# Mutating a minibinder against elongation factor G-binding protein

The target is an elongation factor G-binding protein from Bacillaceae, or possibly one domain of it. Its site is a mostly helical surface where hydrophobic side chains lie among lysines and arginines.

Target sequence: MKPFIKSYQYNVIKSDVIGLVNVHESGCSMDVLDSIKQMMRERIYRLFPNLEQNKKALFDPIFYLNDKKEALVYLLRLKIYVIPFGKISEQLFSTLFDNEKSVKLPSIETIDLRDISYFKWQDPAVNKQFIIATMDNELVGIKGIFTWANKGICEVCNRYEQIGVFTIETDTLTKQSHYMCQDNMKCNQNLTSLDSLHRIITSHTDEKKTTMTLVKF

Starting minibinder, 68 residues: MDIEEKIEFLMDNAEFILQLIIELIKMLKNGGKKNKKDKEKDKKIAKIFIKELIRILKKIIKYLEKDE

Structure prediction before any mutation:
Amino acid sequence: MKPFIKSYQYNVIKSDVIGLVNVHESGCSMDVLDSIKQMMRERIYRLFPNLEQNKKALFDPIFYLNDKKEALVYLLRLKIYVIPFGKISEQLFSTLFDNEKSVKLPSIETIDLRDISYFKWQDPAVNKQFIIATMDNELVGIKGIFTWANKGICEVCNRYEQIGVFTIETDTLTKQSHYMCQDNMKCNQNLTSLDSLHRIITSHTDEKKTTMTLVKF
Amino acid sequence: MDIEEKIEFLMDNAEFILQLIIELIKMLKNGGKKNKKDKEKDKKIAKIFIKELIRILKKIIKYLEKDE
């Protein structure tokens, strides 16, 4: 069975599974548990329209988990069906950021590509942050300046986190800024939808005011 | 940082680490399985479990250093 779960969809499933086990451990009534299980089933099946029966069976064990440790093991086993983020290489960076010379690449060997929907890192040598994101089966590169701030609402994951201001300069010489998490991995773990991320990308792409580059994969 | 919170954090992570090790041992003991596809699936799962073990250990170290 080929991977078919997007990273953000896995986050929804994980949140639901952990939520169900927490409710189970609180000792709630069977009627409440059954209602929660029904809502979860509907939400999981909405993530995957037209899901084949063998893939539906993959989710059946969820509804019998009562122990947090077993639930976490199940979620790790499910991860083999998560679509990893595109291959991150020096060639990809050169293609996406061809006007940047001497970009210092981060160490990526410790990153599980199944855990990310977009990749963000700082290059201190050029005082810029770089973003690589997936949109419509293509990779998009964005660059800008990141200024640290305190806690606030991240515009990408919509969670209260340690944030900063990511500033992209447009072709019209106007600057567009977005509040984004300081911790890219935490932000990726928070994602349950890509709508906010794609809105940010689309607003810059449509105006042709961009350091963005598209690579089809 | 409350000492009781530190102990609870360590206990929860230790229990999960043990569960992951138990699952890895089960996969090794069942290595006499017949199907080549199942061997490849177990390898992928084992890699994920090992990465998660490493991640948890790093998280524990970072958490314990937080009070510095």

The site comprises target K69, L72, V73, L76, R77, K79, I80, Y81 and R114 in helices, and M1, T110, I111 and D112 in loops. All structures and outcomes are computed rather than measured, with each effect drawn from a comparison of predicted interfaces. Each step mutates the working design, the best binder so far, and is judged against it. The starting design cannot be placed reliably on the target.

## The middle of binder helix 2

In step 1, the F49Y variant is predicted to bind more weakly than the starting design. The mutation adds a hydroxyl to an aromatic ring on helix 2. Neither design has a dependable position on the target, so contacts cannot explain the loss. Binder F49 stays.

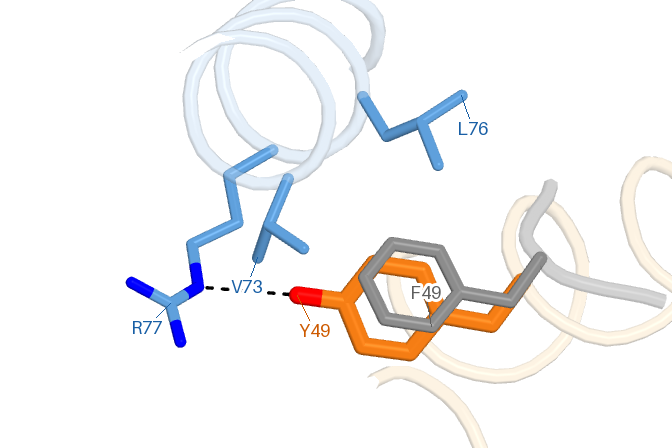
F49Y near target V73, L76 and R77, with the old side chain in gray, the new one in orange and target residues in blue. Here and below, any dashes link polar atoms that lie close in one sampled model; only those that persist from model to model count as bonds in the text.

In step 2, K51R helps predicted binding. The binder now takes a defined position, with R51 lying against target D112 and forming a salt bridge to it, although the like charge of target R114 is close. Arginine's broad guanidinium group pairs well with carboxylates and may help settle the complex. K51R enters the working design.

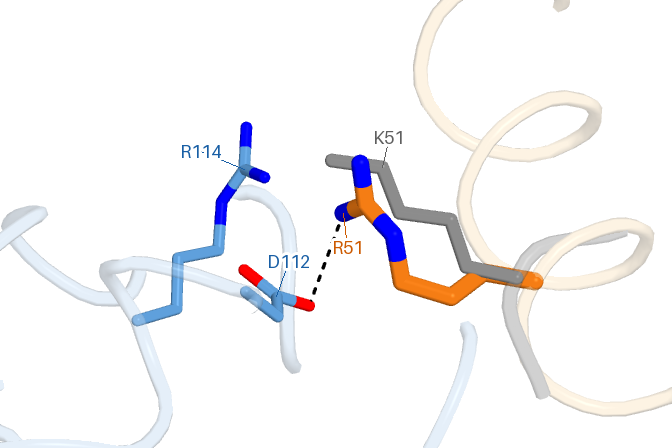
K51R with target D112 and R114.

## Binder helix 2 beside target I80

Step 3 makes K44R, and neither the variant nor the working design emerges as the better predicted binder. Binder K44 only grazes target I80, whereas arginine rests against it more fully. The charge is unchanged, and the added contact appears to be worth little. The mutation is not kept.

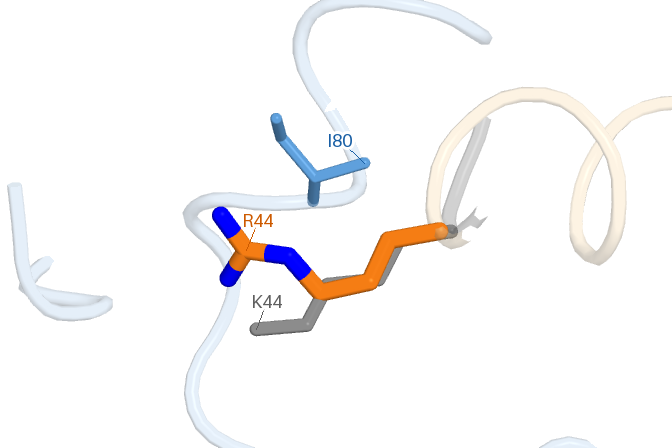
K44R with target I80.

Step 4 evaluates K41R, and its computed effect on binding is neutral. Lysine and arginine both lean on target I80, so one long, positive side chain seems to serve as well as the other. The working design still carries only K51R.

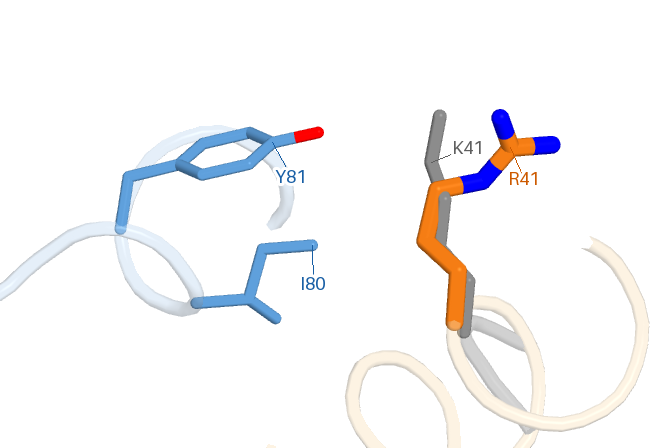
K41R with target I80 and Y81.

## Both binder helices along the target's helical face

In step 5, the E15L/F49I/E52Q variant is predicted to bind far more weakly than the working design. Beforehand, binder E15 on helix 1 forms a salt bridge with target K69. On helix 2, F49 covers target L76 and R77, and E52 also meets that leucine. The variant has no reliable placement. It loses two negative charges and an aromatic ring together, so no single mutation can be blamed, and all are dropped.

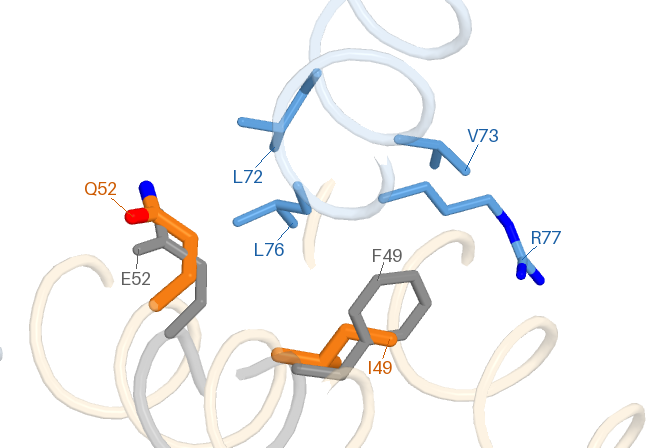
F49I and E52Q with target L72, V73, L76 and R77.

In step 6, E23R hinders modelled binding. Binder E23, on helix 1, touches target V73 and forms a salt bridge with target R77, but with arginine here the binder's position becomes uncertain. The charge reversal probably turns an attraction into a repulsion. E23 is retained.

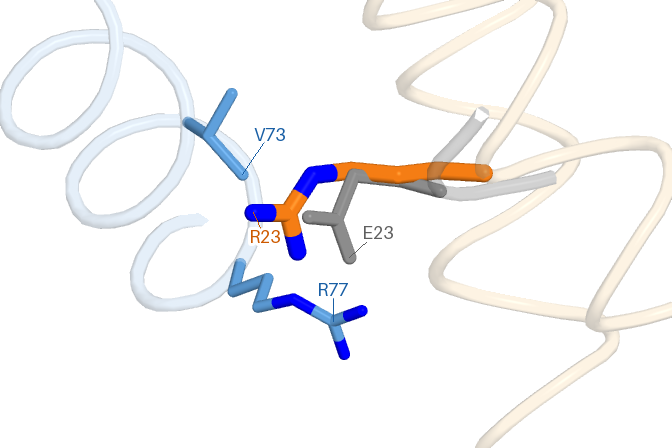
E23R with target V73 and R77.

## Binder helix 2 facing target L76, I80 and R114

Step 7 makes I48F, and the working design is by far the better predicted binder of the two. Binder I48 nestles among target L76, K79 and I80, while the variant finds no well-defined position. A larger, rigid ring may not fit this space. The mutation is discarded.

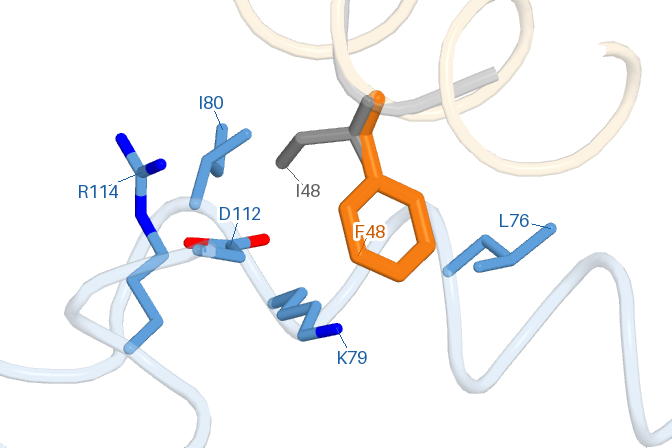
I48F, laid onto the earlier design's pose, with target L76, K79, I80, D112 and R114.

Step 8 evaluates K44E, and the predicted effect is strongly favorable. Where the binder's lysine merely brushes target I80, glutamate forms a salt bridge with target R114. Since arginine at this position makes no clear difference, the sign of the charge is the likely cause on this basic surface. K44E joins K51R in the working design.

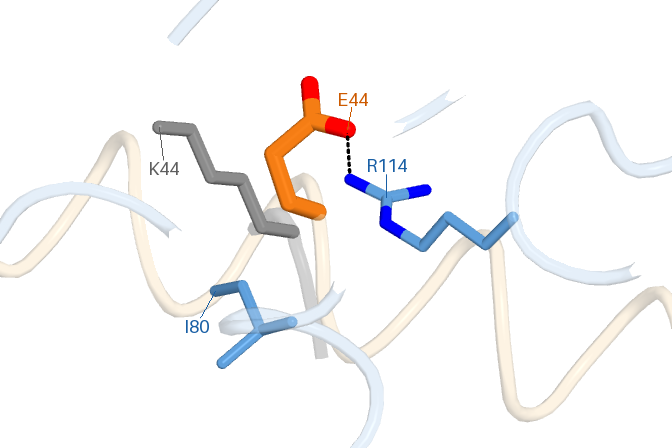
K44E with target I80 and R114.

In step 9, the I48T variant is expected to bind about as strongly as the working design. Binder I48 now contacts target L76, K79, I80 and R114. The smaller, polar threonine gives up I80, keeps the others and adds a hydrogen bond to R114. Elsewhere, binder L20 reaches target L76 and binder I45 reaches target R77, but binder E44 loses its salt bridge. The gains and losses seem to cancel, and the working design is unchanged.

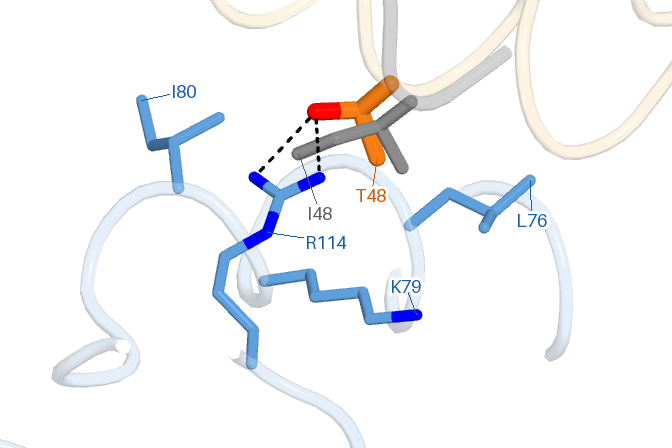
I48T with target L76, K79, I80 and R114.

In step 10, E52L severely hinders predicted binding. Binder E52 lies against target L76, which might seem a natural partner for leucine, yet the variant cannot be placed with confidence. That contact alone does not explain the loss. The glutamate's charge may complement the basic site even without a salt bridge. E52 stays.

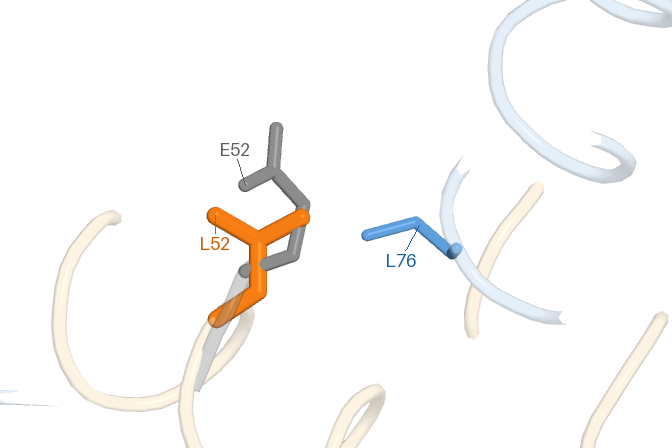
E52L with target L76.

## The target surface from K69 to Y81

Step 11 makes Q19L/K41E/L53I, and the variant is a better predicted binder than the working design. On helix 1, Q19 hardly reaches target V73, whereas leucine sits against both V73 and target K69. On helix 2, E41 keeps the lysine's contact with target I80 but loses its hydrogen bond to target Y81. Binder position 53 makes no lasting target contact before or after.

Binder D12 also gains a salt bridge with target K69, and binder L20 meets target L76. Better hydrophobic coverage and a more negative charge could both contribute, but their effects cannot be separated. All three mutations are carried forward.

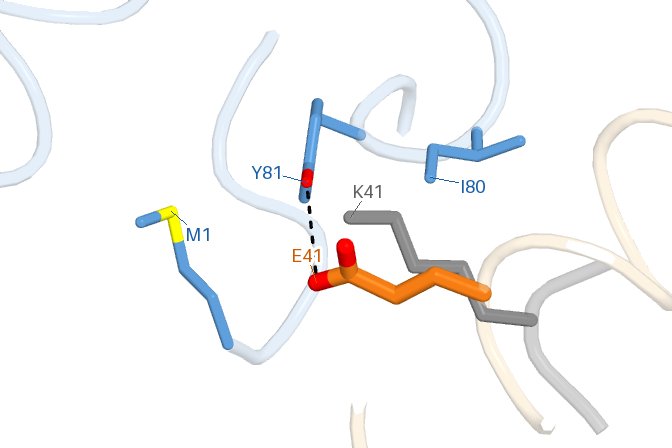
K41E with target M1, I80 and Y81.

Step 12 evaluates I45E, and the computed effect on binding is unfavorable. Binder I45, on helix 2, rests on target R77 and I80. Glutamate keeps both contacts and adds a salt bridge to R77. Binder E41 trades its contact with target I80 for a hydrogen bond to the backbone of target M1, while binder I48 and F49 gain contacts with target R114 and V73, respectively. These additions do not account for the decline. Partly burying a carboxylate may cost more than the ion pair returns. I45 is retained.

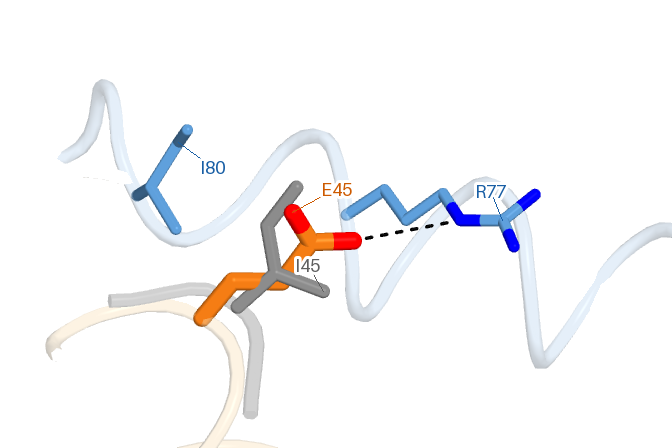
I45E with target R77 and I80.

## The contact face of binder helix 2

In step 13, I48T is made again, and predicted binding is stronger than in the working design. As before, threonine keeps target L76 and K79, releases I80 and hydrogen-bonds to R114, while binder E44 loses its salt bridge. This time binder E41, a lysine in step 9, gains a hydrogen bond to the backbone of target M1 and a contact with target Y81. The mutations from step 11 thus appear to change what threonine is worth. I48T enters the working design.

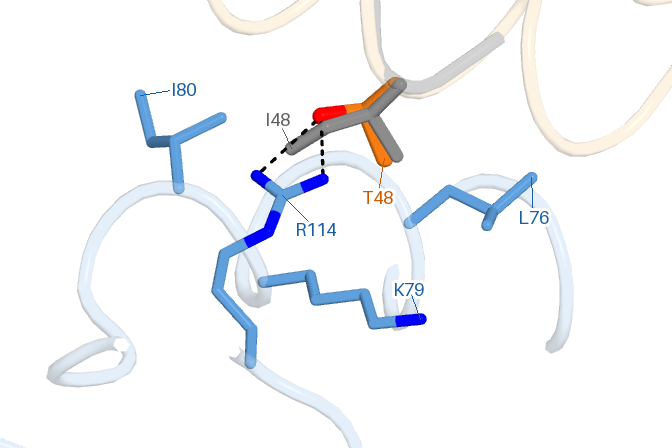
I48T with target L76, K79, I80 and R114.

In step 14, E52R greatly hinders modelled binding. Arginine keeps the glutamate's contact with target L76 but brings a positive charge near target K14. Binder F16 loses target L76, and binder T48 exchanges its contact and hydrogen bond with target R114 for a hydrogen bond to the L76 backbone. Salt bridges return from binder E44 to target R114 and from binder R51 to target D112, but do not compensate. Together with E52L, this suggests that the negative charge at position 52 matters. The mutation is dropped.

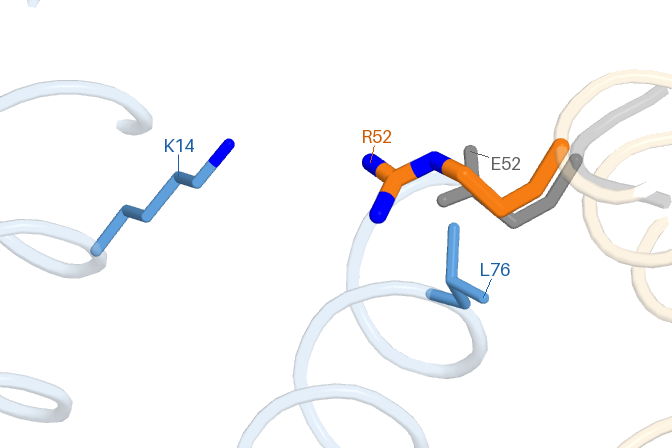
E52R with target K14 and L76.

Step 15 makes F49Q, and the better predicted binder of the pair is the working design. Binder F49 spans target L76 and R77, whereas glutamine reaches only L76. The nonpolar ring probably covers this patch better than a polar side chain, a reading that also fits the earlier F49Y result. F49 stays.

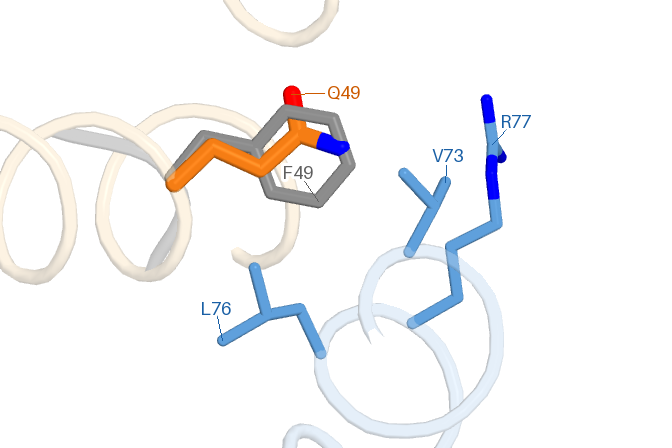
F49Q with target V73, L76 and R77.

Step 16 evaluates E41P/I45V/E52K, and the predicted effect is strongly unfavorable. In the working design, binder E41 engages target M1, I80 and Y81, binder I45 meets target R77 and I80, and binder E52 meets target L76. The variant has no trustworthy placement. Proline removes the carboxylate and can distort a helix, valine shortens a hydrophobic side chain, and lysine reverses the charge as E52R does. Their individual shares are unknown, and none is kept.

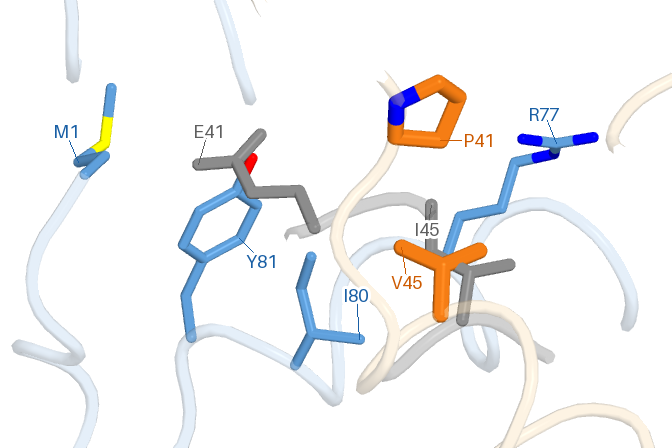
E41P and I45V, laid onto the earlier design's pose, with target M1, R77, I80 and Y81.

## The whole interface

The best design overall comes from step 13 and carries Q19L/K41E/K44E/I48T/K51R/L53I. It has a confidently modelled interface and is predicted to bind far better than the start.

Final sequence: MDIEEKIEFLMDNAEFILLLIIELIKMLKNGGKKNKKDKEEDKEIAKTFIREIIRILKKIIKYLEKDE

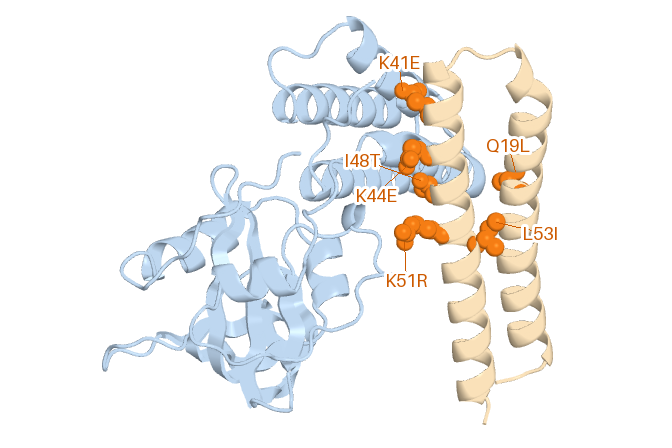
The final complex, with the target in pale blue, the binder in pale orange and side chains that differ from the start as orange spheres.

The predictions favor a hydrophobic center bordered by acidic residues. Binder F16, L19 and L20 on helix 1, with I45 and F49 on helix 2, cover target L72, V73, L76 and I80. Around them, binder D12 and E15 pair with target K69, binder E23 pairs with target R77, and binder E41 hydrogen-bonds to target M1 and Y81.

Single mutations support glutamate at binder positions 44 and 52 and arginine at 51, beside target D112, although none of these forms a salt bridge in the final model. Position 48 suits a compact, branched side chain, with threonine preferred only once Q19L/K41E/L53I is present.

The predictions argue against a bulky ring at binder position 48, a carboxylate at 45, more polar replacements for F49, a positive charge at 23, and leucine or arginine at 52. Negative charge appears to help around the hydrophobic patch, while the positions that cover it are better left nonpolar.